# Mutating a helical minibinder against a MerR family regulator

An arginine on a helix near the target's N-terminus marks this site, with acidic and nonpolar side chains of the starting binder gathered around it. The target is a MerR family transcriptional regulator from Actinomycetes, possibly a single domain of it, and the binder is a 63-residue miniprotein with two helices.

Target sequence: MLIGELAERTGTSERLLRHYERAGLLRPERLPNGYRTYADSDAATVRRIRALLAAGLPTRVIRQVLPCTTGAAAVLPCPGVLDALRHQLRELEQRSAELAAAREVLRETIAGAESRDADADQRRNASQQPDI

Starting binder: SDDDDDEEIDAFFAAHEAMLEFLYRLAASGGSSETERIIRALLSLAQALFQEFLASFDRDDDD

Predicted complex (target, then binder):
Amino acid sequence: MLIGELAERTGTSERLLRHYERAGLLRPERLPNGYRTYADSDAATVRRIRALLAAGLPTRVIRQVLPCTTGAAAVLPCPGVLDALRHQLRELEQRSAELAAAREVLRETIAGAESRDADADQRRNASQQPDI
Amino acid sequence: SDDDDDEEIDAFFAAHEAMLEFLYRLAASGGSSETERIIRALLSLAQALFQEFLASFDRDDDD
Repeated sequence: MLIGELAERTGTSERLLRHYERAGLLRPERLPNGYRTYADSDAATVRRIRALLAAGLPTRVIRQVLPCTTGAAAVLPCPGVLDALRHQLRELEQRSAELAAAREVLRETIAGAESRDADADQRRNASQQPDI
Repeated sequence: SDDDDDEEIDAFFAAHEAMLEFLYRLAASGGSSETERIIRALLSLAQALFQEFLASFDRDDDD
């Protein structure tokens, strides 16, 4: 497939796909006319690159991980790569816990505001012009 | 090759990766829980800005 089809299939701009090539994350073949051509496996590679970038891994780590995941029948992580992946997993778990805690604070704040609205309505009704 | 150079994207990736490296080293040096919280907030902000930058290209294509 050409770069336009790869971009559409992966939701990734052509500028970013060319950057991935310059960064050594993709290795397209060249047609006689000079156009890049990609295999179906390249679409899977792009999706993995996007997921690893979203997880906060730098490009140099992703470059080391991709050969370990795409080139071998069994994925054998390089020693330094495994430590980097473990570090990123701990960071993601910490962010997830902080997000969960923030969500709980927001729920409590909304509940408190709703109680104050109920108290304000009760106080207004009791003090001056009670609804009959 | 330089036939598809994109100084803007290449510079942004390089800057983002340098910022992550700096902040990760700062976090690894240890410190107070308040200092660590500030560093994590900066990491989160840097990552959010990076993801917004990446997404800007997809919005231009999707229209």

All structures are predicted, and every statement about binding rests on computed assessments of their interfaces rather than on measurement.

The arginine is the target's Arg15, part of a basic patch with Arg18 and Arg22. Nearby, the target's Leu16, Leu53 and Ala54 offer a nonpolar surface. Each step mutates the binder and compares the result with the working design, the best so far.

## 1. p.Asp6Glu and p.Glu17Lys

On the binder's first helix, Asp6 forms a salt bridge with the target's Arg15. Glu17 rests against target Pro58 and Thr59 and hydrogen-bonds to Thr59, including its backbone.

The variant ranks far lower and is dropped. It cannot be placed reliably on the target, so its contacts are unknown. Lysine cannot accept hydrogen bonds as glutamate does, making it the likelier cause, though the mutations are not tested separately.

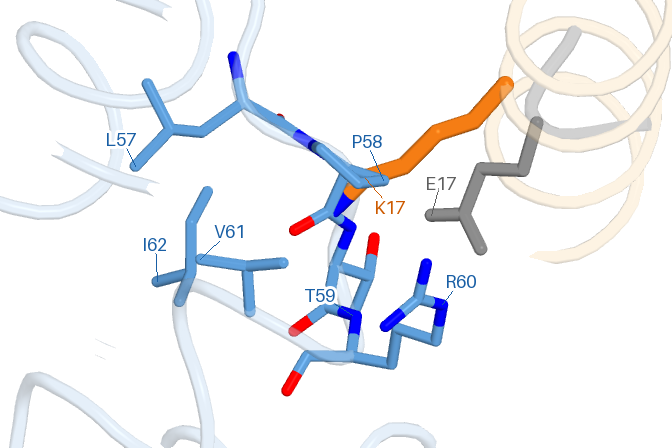
The p.Glu17Lys variant is laid onto the earlier pose near target Pro58, Thr59 and Arg60, with the old side chain gray, the new one orange and target residues blue. Dashes in these pictures mark polar contacts in a single prediction; the text goes by what most predictions agree on, which may be fewer bonds.

## 2. p.Leu43Arg and p.Gln51Met

Both positions lie on the second helix. Leu43 has no steady contact, while Gln51 hydrogen-bonds to the backbone of target Leu53.

The pair is predicted to improve binding and enters the working design. Met51 lies against target Ala54, and Arg43 grazes target Glu91. The binder's Gln47 loses its hydrogen bond to the Ala54 backbone. Methionine plausibly suits this nonpolar surface, but either mutation could be responsible.

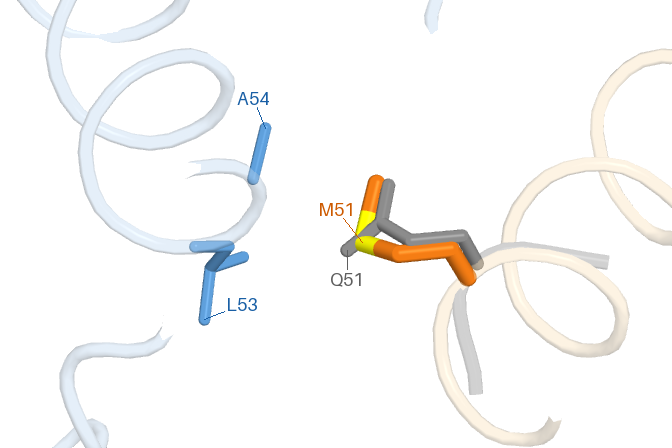
The p.Gln51Met mutation is shown with target Leu53 and Ala54.

## 3. p.Ile9Thr and p.Ala41Leu

Ile9, on the first helix, sits against the target's Arg15, Leu16 and His19. Ala41, on the second, makes no lasting contact.

This variant outperforms the working design in silico and replaces it. Thr9 hydrogen-bonds to Arg15 and still touches His19, while Leu41 stays off the target. The binder's Asp5 now meets Arg15, and Asp6 forms a salt bridge with target Arg18. A small, neutral hydroxyl side chain may help the helix settle among the arginines, although Leu41 could contribute indirectly.

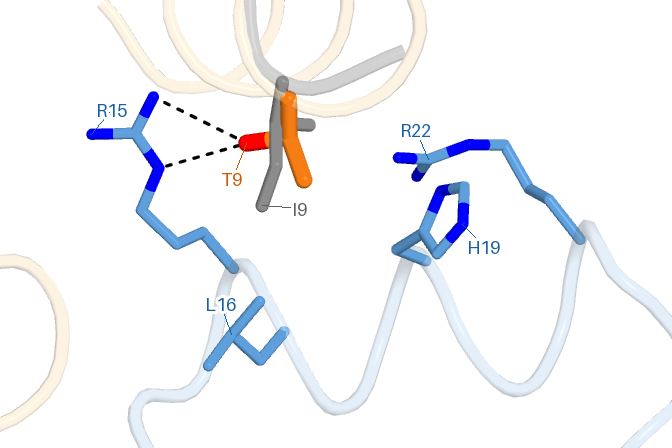
The p.Ile9Thr mutation is shown with target Arg15, Leu16, His19 and Arg22.

## 4. p.Glu17Arg and p.Asp61Ser

Glu17 contacts target Pro58 and hydrogen-bonds to Thr59. Asp61, at the end of the second helix, touches target Ser13 and hydrogen-bonds to the backbone of Glu14.

A far weaker binder is expected, and the variant is rejected. Again no dependable bound arrangement emerges. Together with step 1, this suggests that a positive residue at position 17 is a poor partner for Thr59, though losing Asp61 may also matter.

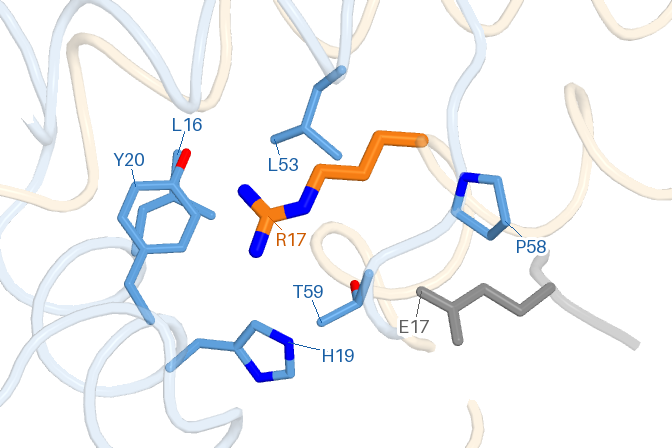
The p.Glu17Arg variant is laid onto the earlier pose near target Tyr20, Pro58 and Thr59.

## 5. p.Glu36Gln and p.Phe53Gln

Neither Glu36 nor Phe53, both on the binder's second helix, consistently touches the target.

The variant ranks higher and becomes the working design. Both glutamines also stay out of contact, while the binder's Phe13 gains packing against target Tyr20. A small shift of the helices is possible, but the contacts do not establish the cause.

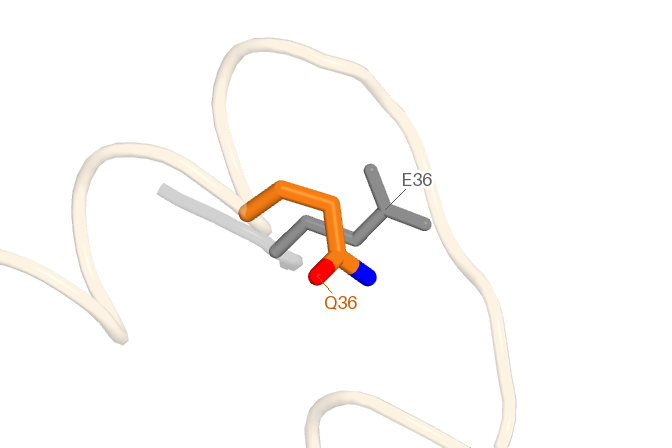
The p.Glu36Gln mutation is shown with no target residue close enough to draw.

## 6. p.Asp2Gln and p.Ser33Gly

Asp2, at the start of the first helix, lies against target Arg18 and forms a salt bridge with it. Ser33, on the second helix, has no regular partner.

Predicted binding is about the same, so the working design stays. Gln2 keeps the packing without the charge pairing, and Gly33 makes no steady contact. This terminal salt bridge appears dispensable.

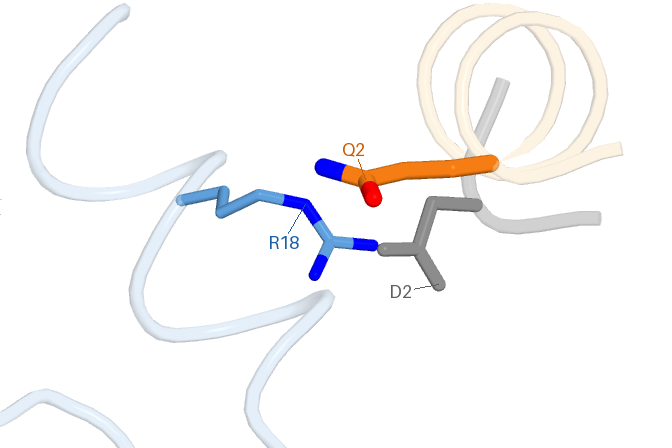
The p.Asp2Gln mutation is shown with target Arg18.

## 7. p.Asp3Glu and p.Ala55Glu

Asp3 on the first helix and Ala55 on the second both lack stable target contacts.

The ranking hardly moves, and neither mutation is kept. Neither glutamate finds a partner, which probably explains why the added length and charge count for little.

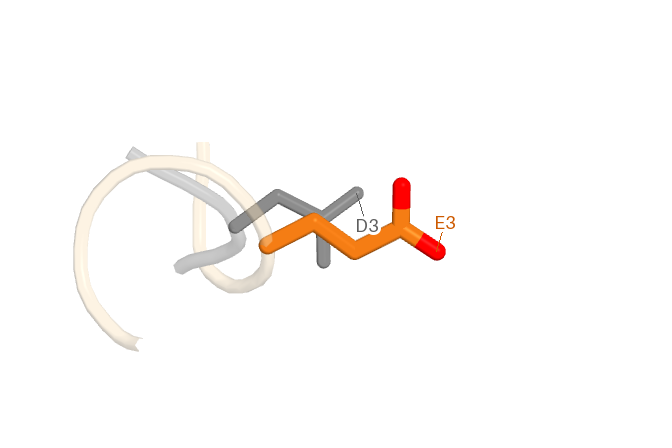
The p.Asp3Glu mutation is shown with no target residue within drawing range.

## 8. p.Asp2Gln and p.Asp60Glu

Asp2 pairs with target Arg18, while Asp60, near the end of the second helix, does not engage the target.

The variant performs comparably in silico and is set aside. Gln2 again rests on Arg18. Glu60 reaches target Arg15 to form a salt bridge, and the binder's Ser44 loses contact with target Arg95. Another acid may add little at an arginine already paired with the binder's Glu8.

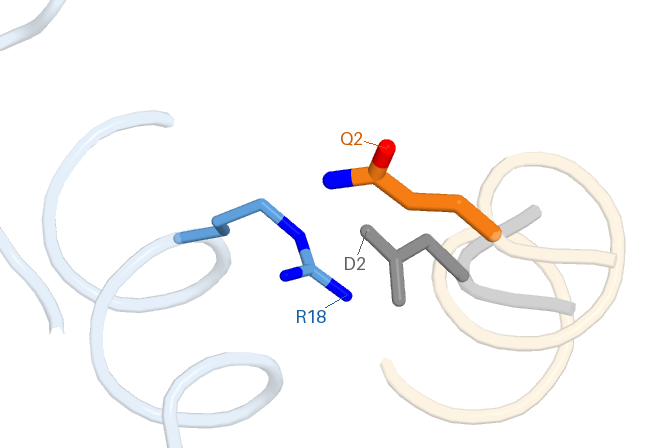
The p.Asp2Gln mutation of this variant appears beside target Arg18.

## 9. p.Asp2Arg and p.Phe22Leu

These mutations reverse the charge of Asp2, the partner of target Arg18, and shrink Phe22, a first-helix residue with no steady contact.

No clear change in binding is predicted, and the working design stands. Arg2 touches Arg18 despite the like charges of target Arg18 and Arg36 close by, and Leu22 remains uninvolved. Solvent exposure at the chain end may soften the repulsion.

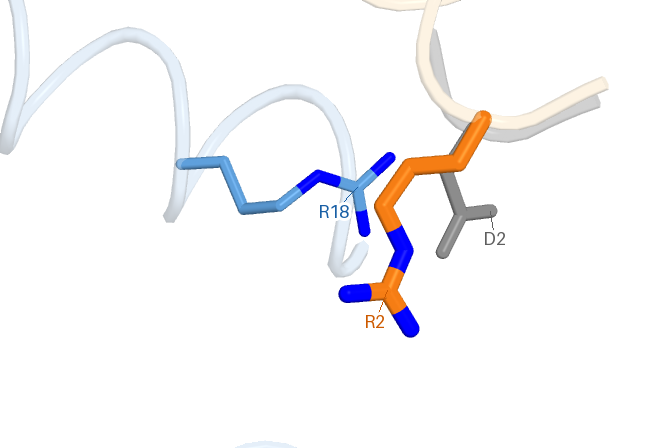
The p.Asp2Arg mutation is shown with target Arg18.

## 10. p.Asp2Glu and p.Arg37Met

Asp2 has its salt bridge to target Arg18, and Arg37, on the second helix, has no persistent contact.

The variant ranks about level and is not adopted. Glu2 preserves the salt bridge but approaches the target's acidic Glu14. Met37 brushes target Glu98, and the binder's Ser44 trades packing for a hydrogen bond with target Arg95. Position 2 seems largely indifferent to charge.

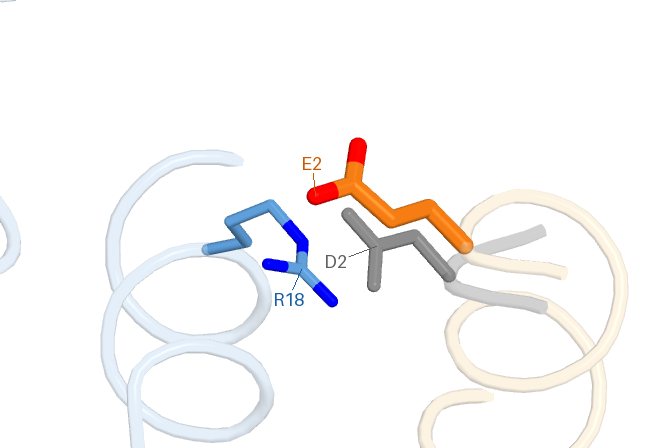
The p.Asp2Glu mutation is shown with target Arg18.

## 11. p.Thr9Ile and p.Arg40Tyr

Thr9 hydrogen-bonds to target Arg15 and touches His19. Arg40, on the second helix, lies against target Gln94 and now forms a salt bridge with Glu98.

These mutations are predicted to impair binding and are discarded. Ile9 regains its original packing but cannot make the hydrogen bond. The binder's acidic N-terminus rearranges, with Asp2 leaving target Arg18 and Asp3 and Asp4 pairing with target Arg36. Tyr40 contacts target Glu91 and hydrogen-bonds to Gln94. The result fits a preference for threonine at position 9, as in step 3, but tyrosine may share the cost.

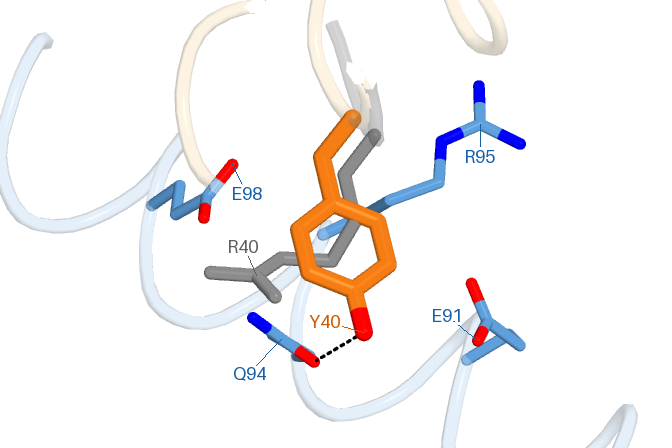
The p.Arg40Tyr mutation is shown with target Glu91, Gln94, Arg95 and Glu98.

## 12. p.Arg37Pro and p.Ser44Ala

On the second helix, Arg37 has no steady partner and Ser44 rests against target Arg95.

Expected binding is essentially unchanged, and the variant is not carried forward. Pro37 stays clear of the target, and Ala44 only skims Arg95, suggesting that this contact is minor. Proline usually disturbs helices, but no penalty is evident here.

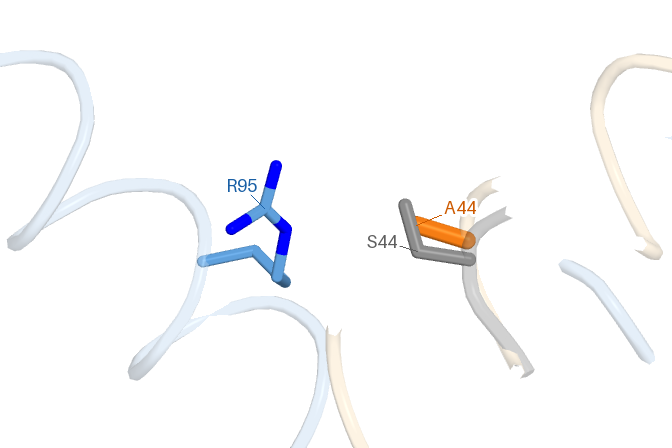
The p.Ser44Ala mutation is shown with target Arg95.

## 13. p.Asp5Ala and p.Gln47Asn

Asp5, on the first helix, touches target Arg15 and hydrogen-bonds to it through its own backbone. Gln47, on the second, hydrogen-bonds to the backbone of target Leu53.

The two designs rank about equally, so the working design remains. Ala5 keeps the backbone bond, which needs no particular side chain. The shorter Asn47 loses its bond and just reaches target Gly56, while the binder's Met51 gains contact with Leu53, perhaps compensating.

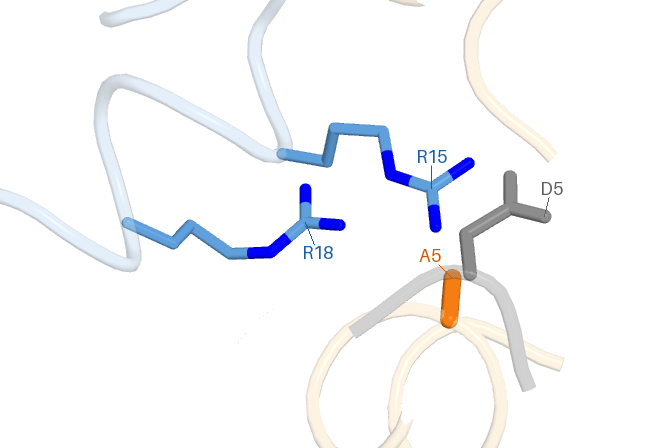
The p.Asp5Ala mutation is shown with target Arg15 and Arg18.

## 14. p.Glu8Arg and p.Thr9Asp

These first-helix neighbors both engage target Arg15, Glu8 by a salt bridge and Thr9 by a hydrogen bond. Thr9 also touches target His19.

The variant underperforms by a wide margin in silico and is dropped. Asp9 forms a salt bridge with Arg15 but loses the His19 contact, and Arg8 puts a positive charge beside Arg15. The binder's Asp2 and Asp6 lose their packing on target Arg18. Repulsion and a poorer fit at position 9 could both contribute.

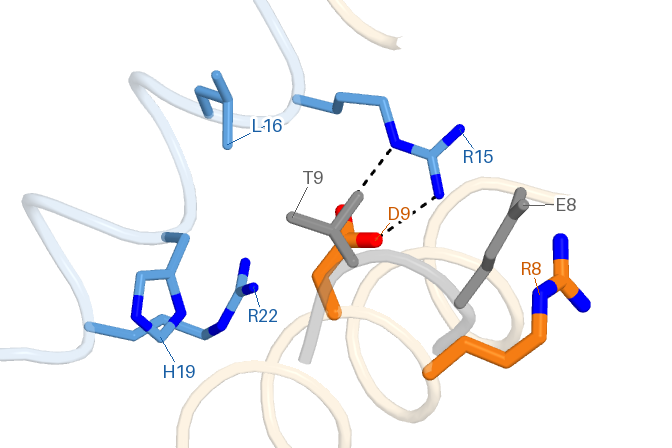
The p.Glu8Arg and p.Thr9Asp mutations are shown with target Arg15, Leu16, His19 and Arg22.

## 15. p.Arg40Leu and p.Phe57Asn

Arg40 contacts target Gln94 and Glu98. Phe57, late in the second helix, lies against target Arg15 and Leu16.

Binding is predicted to be much weaker, and the pair is rejected. Leu40 touches target Gln94 and Arg95, whereas Asn57 only grazes target Ser13 and Arg15. The binder's Asp5 also loses its hold on Arg15. A small polar residue probably cannot replace the ring's cover over Leu16, though position 40 changes too.

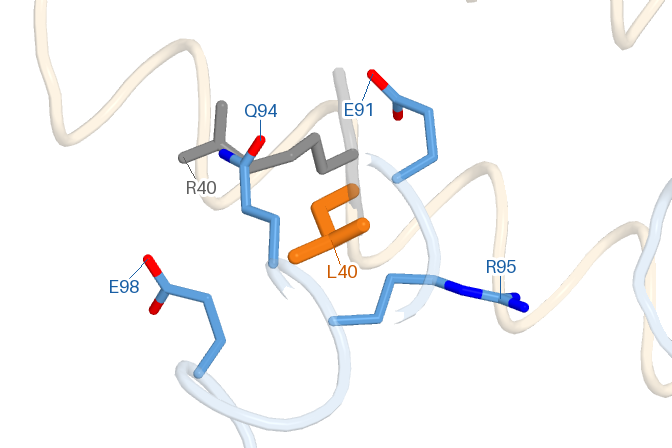
The p.Arg40Leu mutation is shown with target Glu91, Gln94, Arg95 and Glu98.

## 16. p.Arg40Thr and p.Phe57Trp

Arg40 supplies the salt bridge to target Glu98, and Phe57 covers target Arg15 and Leu16.

The variant ranks on a par with the working design, which is retained. Trp57 preserves the aromatic packing, while Thr40 touches target Arg95 and makes no salt bridge. The binder's Phe13 loses contact with target Tyr20. Since Arg40 can be lost here without clear cost, the missing ring is the likelier explanation for step 15.

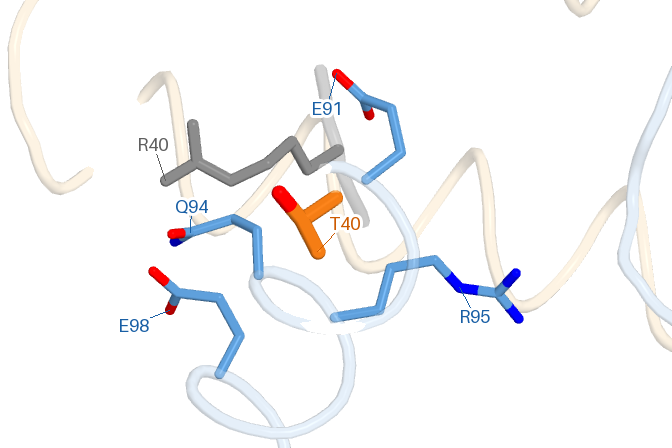
The p.Arg40Thr mutation is shown with target Glu91, Gln94, Arg95 and Glu98.

## The final design

The best design comes from step 5 and carries p.Ile9Thr, p.Glu36Gln, p.Ala41Leu, p.Leu43Arg, p.Gln51Met and p.Phe53Gln. It ranks far higher than the starting binder, and its interface is predicted with confidence.

Final binder: SDDDDDEETDAFFAAHEAMLEFLYRLAASGGSSETQRIIRLLRSLAQALFMEQLASFDRDDDD

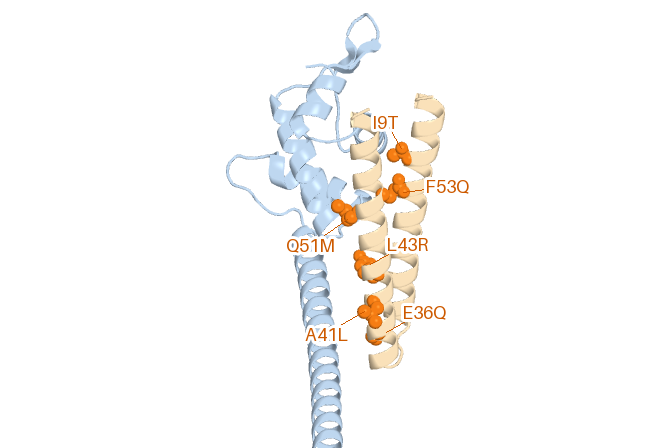
The whole final complex shows the target in pale blue, the binder in pale orange and side chains that differ from the start as orange spheres.

## What this target wants from a binder

The predictions favor an acidic first helix facing the target's arginines, with binder Glu8 at Arg15, Asp6 at Arg18 and Arg22, and Asp10 at His19 and Arg22. Among these acids, position 9 fares best as a small, neutral threonine. Position 17 appears to need a hydrogen-bond acceptor such as glutamate for target Thr59.

The favored nonpolar contacts are an aromatic ring at binder position 57, over target Arg15 and Leu16, and methionine at 51, against target Ala54. The binder's Phe13, Phe50 and Leu54 complete the cover of target Leu16 and Leu53, and its Asp58 pairs with target Arg50, though none of these is mutated.

Binder positions 2, 5, 37, 44 and 47 tolerate the substitutions tried, and position 40 accepts threonine alongside Trp57. The predictions argue against positive charge at 8 or 17, isoleucine or aspartate at 9, and a small polar residue at 57. Because all mutations are made in pairs, these single-position preferences remain inferences.